Antibody Fv variants against a Leuconostoc helix-turn-helix protein

The target is a helix-turn-helix motif-containing protein from Leuconostoc, possibly a single domain of it.

Target sequence: MEIVNRVQHYRKQANLTQEKLAQLAHVSRKTINSLEHGHYTPSLLLALQISKILNLDINVIFSIKE

The site centers on a helix ending in Lys52, Ile53 and Leu54, and the following loop of Asn55, Leu56 and Asp57. Beside these lie Leu16, Leu24 and the helical stretch from His9 to Ala14.

Starting Fv: VH: EVQLVQSGAEVKKPGSSVKVSCKASGGSFSDSIFSWVRQAPGQGLEWMGGINLLIDTANYAQKFQGRVTITADESTSTAYMELSSLRSEDTAVYYCARQALWYTENSEDSWGQGTLVTVSS VL: NFMLTQPHSVSESPGKTVTISCTRSSGSIGSFYVYWYQQRPGSAPTTVIYRGTNRASGVPDRFSGSIDSSSNSASLTISGLKTEDEADYYCQSRGDAPATFVFGGGTKLTVL

Predicted structure:
């Protein structure tokens, strides 16, 4: 099982850079970049922070793939 | 509870501008979207634009793009809407509305009391 | 660019149940939060439902919101209708890019 996400899609729609999203989520830009490229499974805290920042339901942004 | 108090009614001439304020109290200002919504006499609600204070970004309905400017002053917990090049069809009640970006037992959406703007010669 | 379509008016008797629909013209209704507002004559709107199906504080549990992906619509259901429920009701949702909001045209509820 993996977490797949649409963080890059919704971040760009909000006109946020990776750096700005990282700043707001209190993580490094490398963390956001790794997340967007599928190389990083976020903690629940990070996923909830991104949901708040993008103002979207967490299940719109993140899902489980078998 | 978040309370929103708007500035008073205004009478304006065509071609002028109006700036309406919306002061928030009783809650967090910065984890919010502040929208401006107008209602012409006998008509429905019309979203004009809003400012997302978490990401510091304003967005506007296409109809008002170029005529409306929405800003906020965090030091006074006040949002503003300025509408320029006023016409008689801009006569309406203008509401501010706050949507919380973070919902806890202390964070609720709220609406201001409305500001009547009358545009007449 | 999308529209939210509501019936212009609905009516029903006290004690009965009414459902007000809100159909989204493009994009998925489930992709963005839906809000419902009540406006009594001469008053500012008040929030009834926020973020899809959550009742605002102080709103009776006879008010409920739902999402139907198959019809691409949201619904506000009011059971046990009371005369004080007579008001205009608006749905609202947001667009994808830019992040803008749209109101439905509004529904006048008459309690006969």
């Amino acid at each position: 099982m993996e977490i797949v996400n649409r963080v890059q899609h919704y971040r760009k729609q909000a006109n946020l850079t990776q750096e700005k999203l990282a700043q707001l989520a209190h993580v490094s830009r490398k963390t956001i970049n790794s997340l967007e490229h599928g190389h990083y499974t976020p903690s629940l805290l990070l996923a909830l922070q991104i949901s708040k920042i993008l103002n979207l339901d967490i299940n719109v942004i993140f899902s489980i793939k078998e | 509870e978040v309370q929103l108090v708007q500035s008073g009614a205004e009478v304006k001439k065509p071609g002028s501008s109006v700036k309406v304020s919306c002061k928030a109290s009783g809650g967090s200002f910065s984890d919010s979207i502040f929208s401006w919504v107008r209602q012409a006499p006998g008509q429905g609600l019309e979203w004009m634009g809003g400012i997302n204070l978490l990401i510091d970004t304003a967005n506007y309905a296409q109809k008002f793009q170029g005529r409306v400017t929405i800003t906020a002053d965090e030091s006074t917990s006040t949002a503003y809407m300025e509408l320029s090049s006023l016409r008689s069809e801009d006569t309406a009640v203008y509401y501010c509305a706050r949507q919380a970006l973070w919902y806890t037992e202390n964070s609720e959406d709220s609406w201001g009391q409305g500001t009547l703007v009358t545009v007449s010669s | 660019n999308f529209m939210l379509t509501q019936p212009h008016s609905v009516s029903e008797s006290p004690g009965k149940t009414v459902t007000i629909s809100c159909t989204r013209s493009s994009g998925s209704i489930g992709s963005f939060y839906v809000y419902w507002y009540q406006q009594r004559p001469g008053s500012a709107p008040t929030t009834v439902i926020y973020r899809g199906t959550n009742r605002a504080s102080g709103v009776p549990d006879r008010f409920s919101g739902s999402i139907d992906s198959s019809s691409n619509s949201a619904s506000l259901t009011i059971s046990g209708l009371k005369t004080e429920d007579e008001a205009d009701y608006y749905c609202q949702s947001r667009g994808d890019a830019p992040a803008t909001f749209v109101f439905g045209g509004g529904t006048k509820l008459t309690v006969l």

Numbering is sequential along each chain. Binder residues are labeled VH or VL, and unlabeled residue numbers belong to the target. All structures, and all verdicts on stronger, weaker or unchanged binding, are computed rather than measured. Each candidate is made from and compared with the current lead, initially the starting Fv.

1. VL Asp96Glu lengthens an acidic CDR-L3 side chain that only grazes His9, Tyr10 and Gln13. The candidate is expected to be a much stronger binder and becomes the current lead. The glutamate lies against Gln13 and hydrogen-bonds to it, probably because the extra methylene brings the carboxylate within reach. Elsewhere, VL Arg94 gains hydrogen bonds to the target backbone at Leu54 and Asn55, and VL Tyr33 meets Asn55.

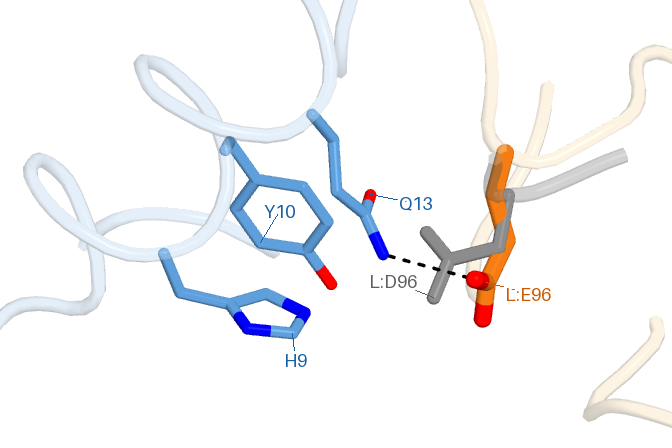
VL Asp96Glu beside His9, Tyr10 and Gln13, with the old side chain gray, the new one orange and target residues blue. Here and below, any dashes link polar atoms that lie close in one sampled model; some don't hold up in repeat predictions, and the text doesn't count them.

2. VL Arg94Asn replaces the CDR-L3 arginine that bonds to the target backbone at Leu54 and Asn55. A much weaker binder is expected. Asparagine merely brushes Asn55 and Leu56, while VL Glu96 leaves Gln13 for Tyr10. Arginine is a long hydrogen-bond donor well suited to backbone carbonyls, and the shorter amide probably cannot span the gap.

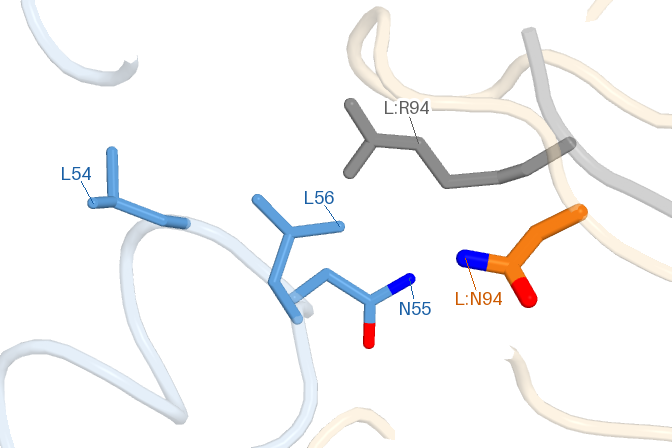
VL Arg94Asn with the target's Leu54, Asn55 and Leu56.

3. VH Ile55Arg puts a charge in CDR-H2, where isoleucine rests against Leu16. This candidate is expected to be a weaker binder. Arginine touches both Leu16 and Ile53, but VL Arg94 loses its backbone hydrogen bonds and VL Pro98 comes away from Ala14. A long, charged side chain may fit this nonpolar patch less well than compact isoleucine, shifting how the Fv sits.

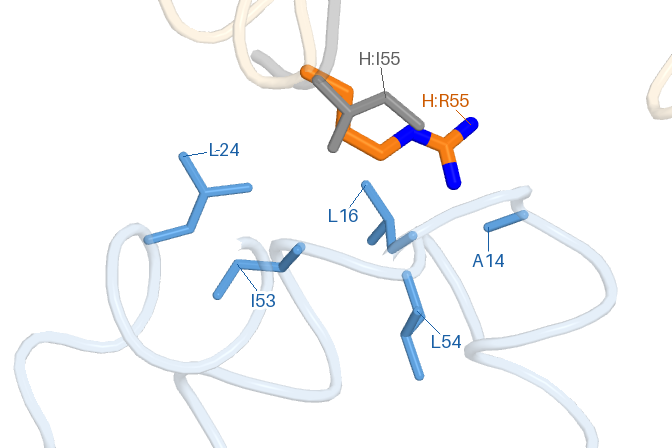
VH Ile55Arg among the target's Ala14, Leu16, Leu24, Ile53 and Leu54.

4. VH Asp31Tyr changes a CDR-H1 aspartate that lies against Lys52 and forms a salt bridge with it. The result is expected to be a much weaker binder. Tyrosine finds no lasting contact, VH Trp102 loses Leu48, VL Tyr33 loses Asn55, and the VL Glu96 hydrogen bond moves from Gln13 to His9. The likely cause is that a neutral ring cannot pair with the lysine's charge as a carboxylate does.

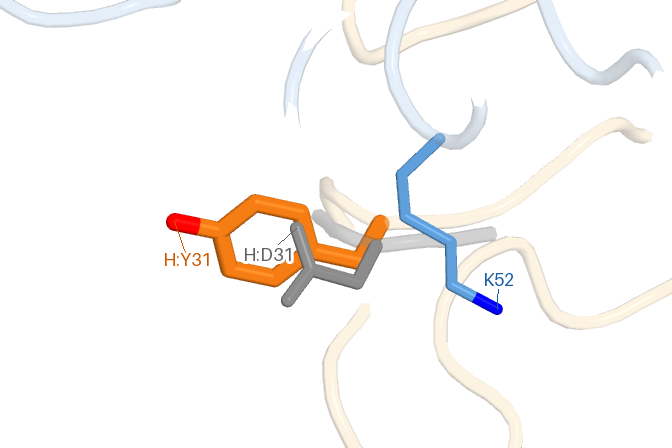
VH Asp31Tyr shown with target Lys52.

5. VH Leu54Tyr swaps in an aromatic ring for the CDR-H2 leucine that sits against Lys52 and Ile53. The prediction is a much weaker binder. Tyrosine keeps both neighbors, but VH Asp31 fits less closely against Lys52, VL Tyr33 leaves Asn55, and VL Glu96 bonds to His9 instead of Gln13. The larger, more polar side chain may be accommodated only by loosening other contacts.

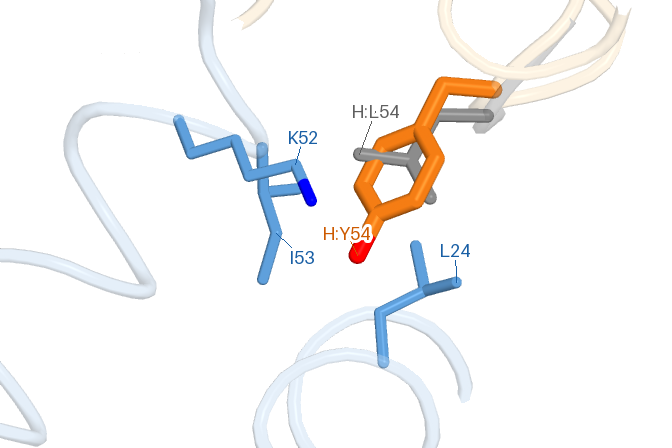
VH Leu54Tyr near the target's Leu24, Lys52 and Ile53.

6. VL Arg51Tyr alters a CDR-L2 arginine that hydrogen-bonds to Asn55 in the starting Fv but only skims it in the current lead. The candidate is expected to be a far weaker binder. Tyrosine makes no consistent contact, VL Tyr33 also loses Asn55, and VL Glu96 switches its hydrogen bond from Gln13 to His9. Arginine's reach and polar tip may support the region around Asn55 more than its light contact suggests.

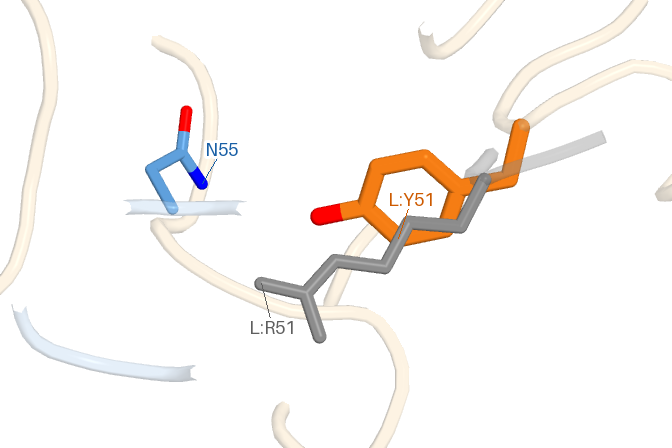
VL Arg51Tyr shown with target Asn55.

7. VH Asp31Trp places an indole at the CDR-H1 position that forms the salt bridge with Lys52. Here a much weaker binder is expected. Tryptophan hardly reaches the lysine, and the other contacts are unchanged. Taken with the tyrosine result, this suggests that the negative charge matters, although both substitutions also add considerable bulk.

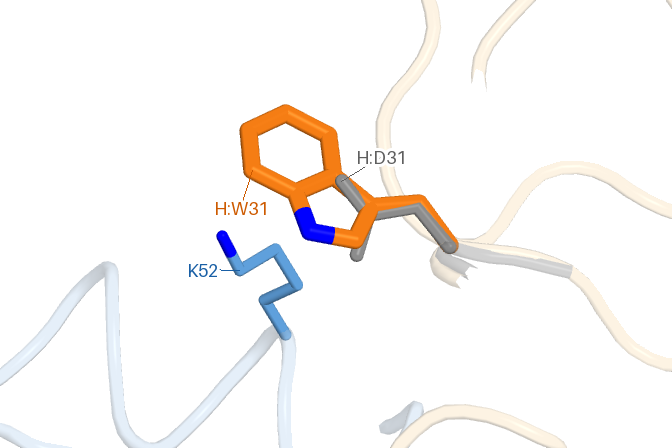
VH Asp31Trp beside target Lys52.

8. VH Leu101Ile exchanges the CDR-H3 leucine resting on Asn55 for its isomer. This is expected to be a much weaker binder. The complex cannot be modelled reliably, so there are no new contacts to explain the result. Branching closer to the backbone might disturb the loop, but that is conjecture.

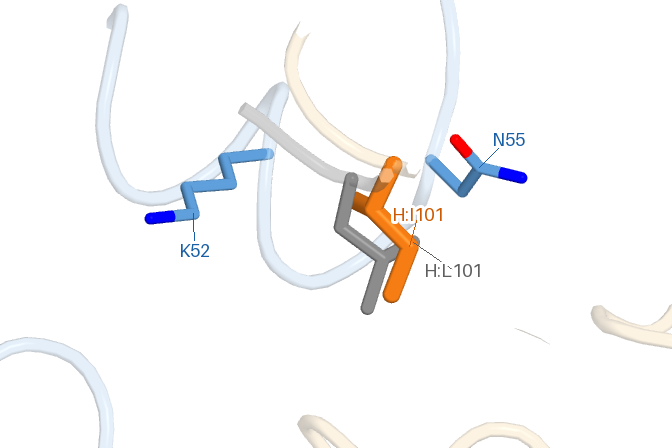
VH Leu101Ile with the target's Lys52 and Asn55.

9. VL Pro98Met replaces a rigid CDR-L3 proline, which touches Ala14, with a flexible side chain. Relative to the current lead, it is expected to be a weaker binder. Methionine does not settle on the target, the VL Arg94 backbone hydrogen bonds disappear, and VL Tyr33 loses Asn55. In this particular Fv, proline may help hold CDR-L3 in position.

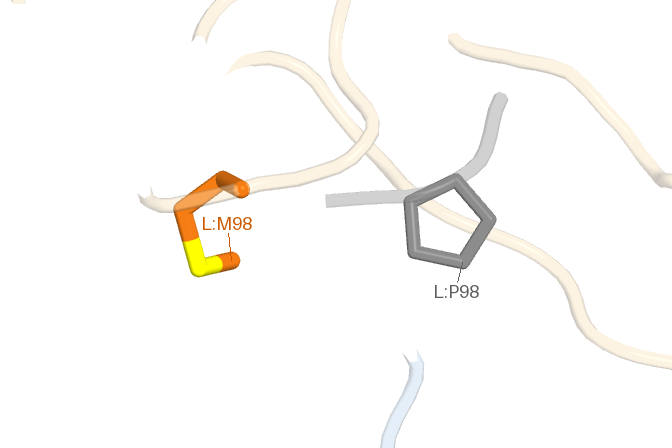
VL Pro98Met, with the old binder laid onto the new pose and no target residue near enough to draw.

10. VH Asn52His changes a CDR-H2 asparagine that has no persistent contact with the target. The candidate is expected to be a stronger binder and takes over as the current lead. Histidine hydrogen-bonds to the Ile53 backbone, probably because its ring carries a donor farther out. VH Ile33 now meets Asn55, VH Ile55 meets Leu24 and VH Leu101 meets Lys52, suggesting a closer fit of VH, although VL Glu96 gives up its hydrogen bond to Gln13.

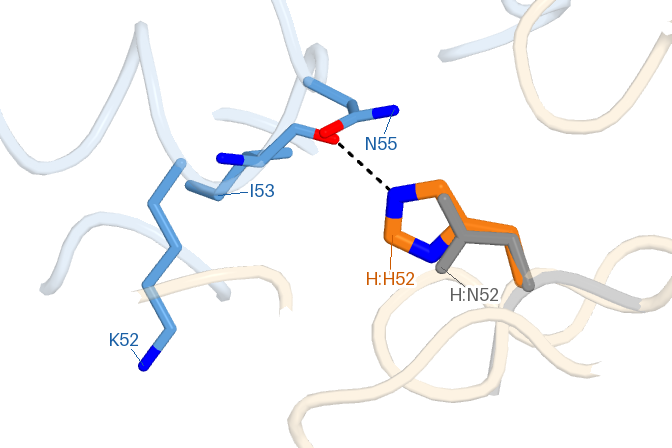
VH Asn52His alongside the target's Lys52, Ile53 and Asn55.

11. VH Ser107Asn trades a hydroxyl for an amide at a CDR-H3 position without a stable target contact. A stronger binder is expected, and this candidate becomes the current lead. Asparagine does not engage the target either, and nothing changes elsewhere, so the contacts do not explain the gain. An indirect effect on loop shape is possible.

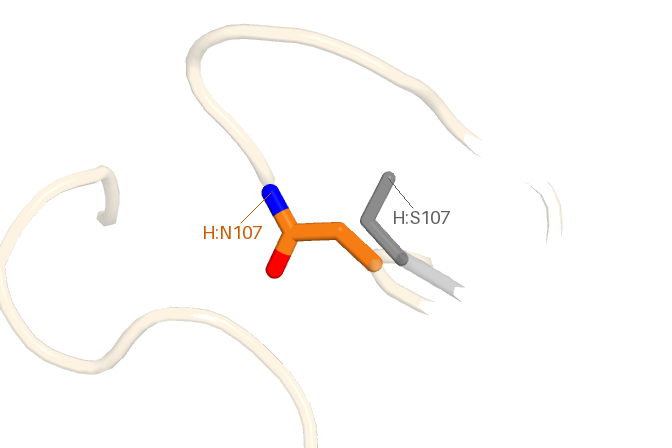
VH Ser107Asn, with no target residue close enough to be shown.

12. VL Pro98Met is now made in the updated lead, where the proline still touches Ala14. It is expected to be a comparable binder, and the substitution is not carried forward. This time methionine reaches the target's Ala14 and Leu54. However, VH Leu54 loses Lys52, and the hydrogen bonds from VL Arg51 to Asn55 and VL Glu96 to His9, both present in the current lead, are gone. Gains and losses may cancel, and the effect seems to depend on the surrounding sequence.

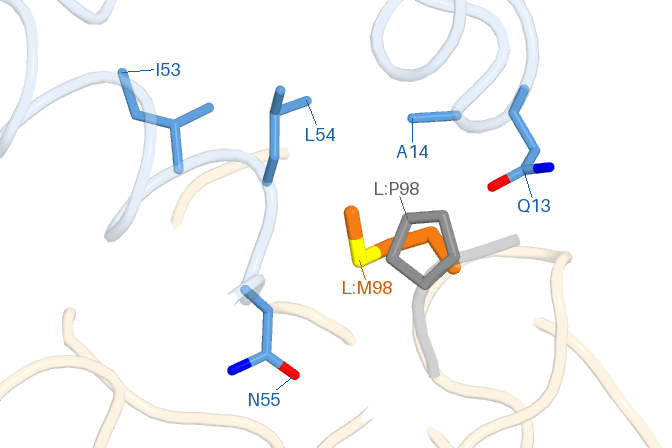
VL Pro98Met with the target's Gln13, Ala14, Ile53, Leu54 and Asn55.

13. VH Ile55Phe enlarges the CDR-H2 side chain that now rests on Leu16 and Leu24. The expectation is a weaker binder. Phenylalanine retains both leucines and adds Ala14, but neighboring VH Leu54 loses Lys52. The ring may crowd the loop, so touching more of the target need not mean fitting it better.

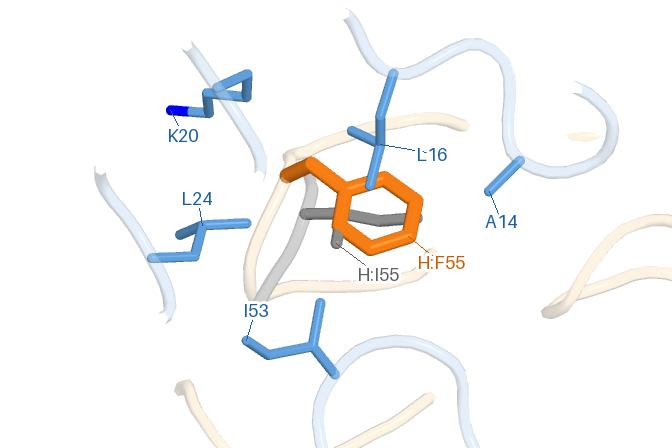
VH Ile55Phe among the target's Ala14, Leu16, Lys20, Leu24 and Ile53.

14. VH Ile55Leu keeps the size of the side chain against Leu16 and Leu24 but moves its branch point. The candidate is expected to be a weaker binder. Leucine holds only Leu16, and VL Glu96 loses its hydrogen bond to His9. With arginine and phenylalanine also disfavored, this patch appears to prefer isoleucine's particular shape as well as its nonpolar character.

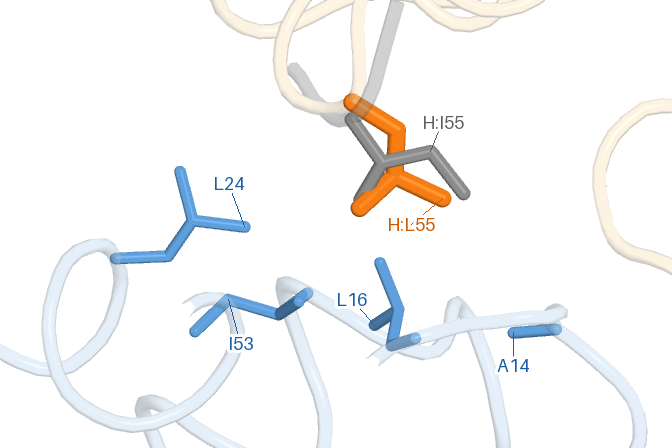
VH Ile55Leu near the target's Ala14, Leu16, Leu24 and Ile53.

15. VL Tyr33Glu replaces a CDR-L1 tyrosine that lies along Asn55, Leu56 and Asp57 and hydrogen-bonds to the backbone of Leu56 and Asp57. A far weaker binder is expected. Glutamate keeps only the contact with Asp57, including its backbone bond, and brings a negative charge close to that acidic side chain. Repulsion and the loss of the ring's broad surface probably both contribute.

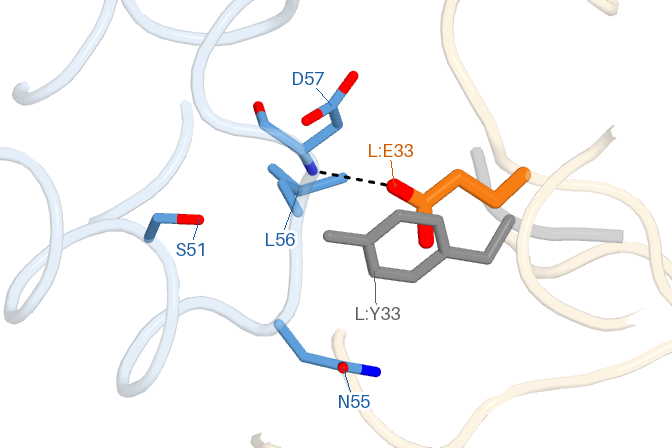
VL Tyr33Glu beside the target's Ser51, Asn55, Leu56 and Asp57.

16. VH Leu101Trp introduces a large aromatic side chain where the CDR-H3 leucine meets Asn55. It is expected to be a much weaker binder. Tryptophan lies on Ser51 and Lys52 instead, adjacent VH Trp102 loses Leu48 and Lys52, and VL Tyr33 loses its bond to the Leu56 backbone. The new ring probably displaces its neighbor. Together with the isoleucine result, this points to tight limits on both size and shape.

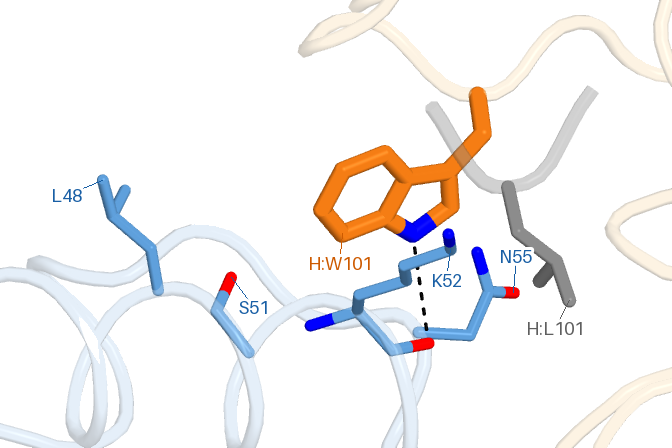
VH Leu101Trp with the target's Leu48, Ser51, Lys52 and Asn55.

17. VL Ala97Lys adds length and positive charge at a CDR-L3 alanine in marginal contact with Gln13. The candidate is expected to be about as strong a binder as the current lead, which stays in place. Lysine likewise only brushes Gln13, so its extra length probably extends into solvent.

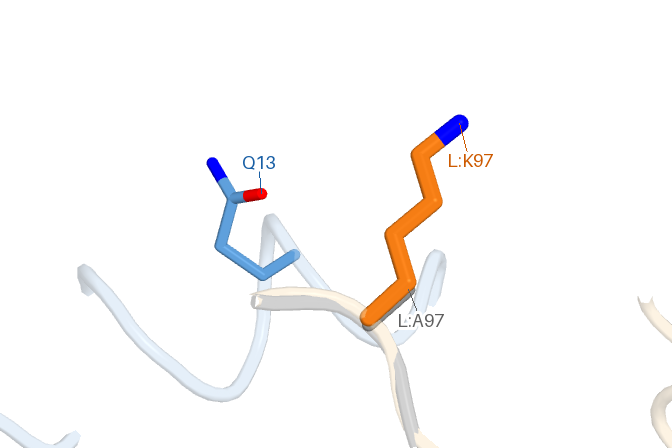
VL Ala97Lys shown with target Gln13.

The best design overall is candidate 11, carrying VL Asp96Glu + VH Asn52His + VH Ser107Asn. It is expected to be a much stronger binder than the starting Fv, and its interface is modelled with confidence.

Final Fv: VH: EVQLVQSGAEVKKPGSSVKVSCKASGGSFSDSIFSWVRQAPGQGLEWMGGIHLLIDTANYAQKFQGRVTITADESTSTAYMELSSLRSEDTAVYYCARQALWYTENNEDSWGQGTLVTVSS VL: NFMLTQPHSVSESPGKTVTISCTRSSGSIGSFYVYWYQQRPGSAPTTVIYRGTNRASGVPDRFSGSIDSSSNSASLTISGLKTEDEADYYCQSRGEAPATFVFGGGTKLTVL

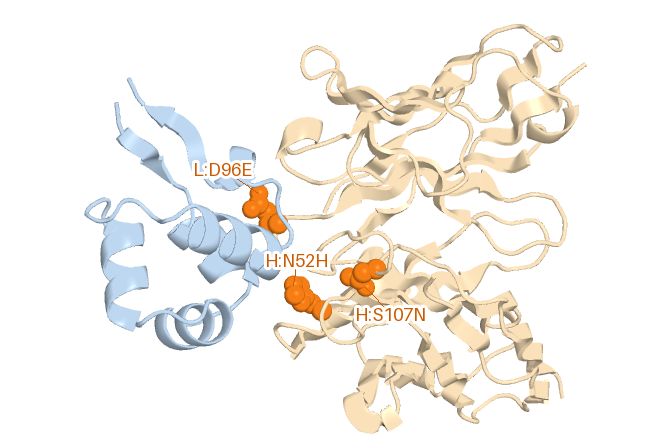
The whole final complex, with the target pale blue, the binder pale orange and side chains that differ from the start as orange spheres.

The predictions favor a binder that hydrogen-bonds to the target backbone from Ile53 to Asp57, using histidine at VH 52, a long arginine donor at VL 94 and tyrosine at VL 33. Around that stretch, they favor aspartate at VH 31 to pair with Lys52, arginine at VL 51 facing Asn55, and glutamate at VL 96 to reach His9 and Gln13. Asparagine is preferred to serine at VH 107, for no visible reason.

For nonpolar contacts, the predictions favor closely fitted aliphatic side chains: leucine at VH 54 against Leu24, Lys52 and Ile53, isoleucine at VH 55 against Leu16 and Leu24, and leucine at VH 101 against Asn55. VH Ile33, VH Trp102 and VL Phe32 also line the interface, but no candidate tests them. VL 97 tolerates lysine, while proline is the safer choice at VL 98.

The predictions argue against aromatic replacements at VH 31, 54, 55 and 101 or VL 51, arginine facing Leu16, an acid beside Asp57, and a short side chain at VL 94. Even exchanging leucine and isoleucine at VH 55 or VH 101 is expected to weaken binding.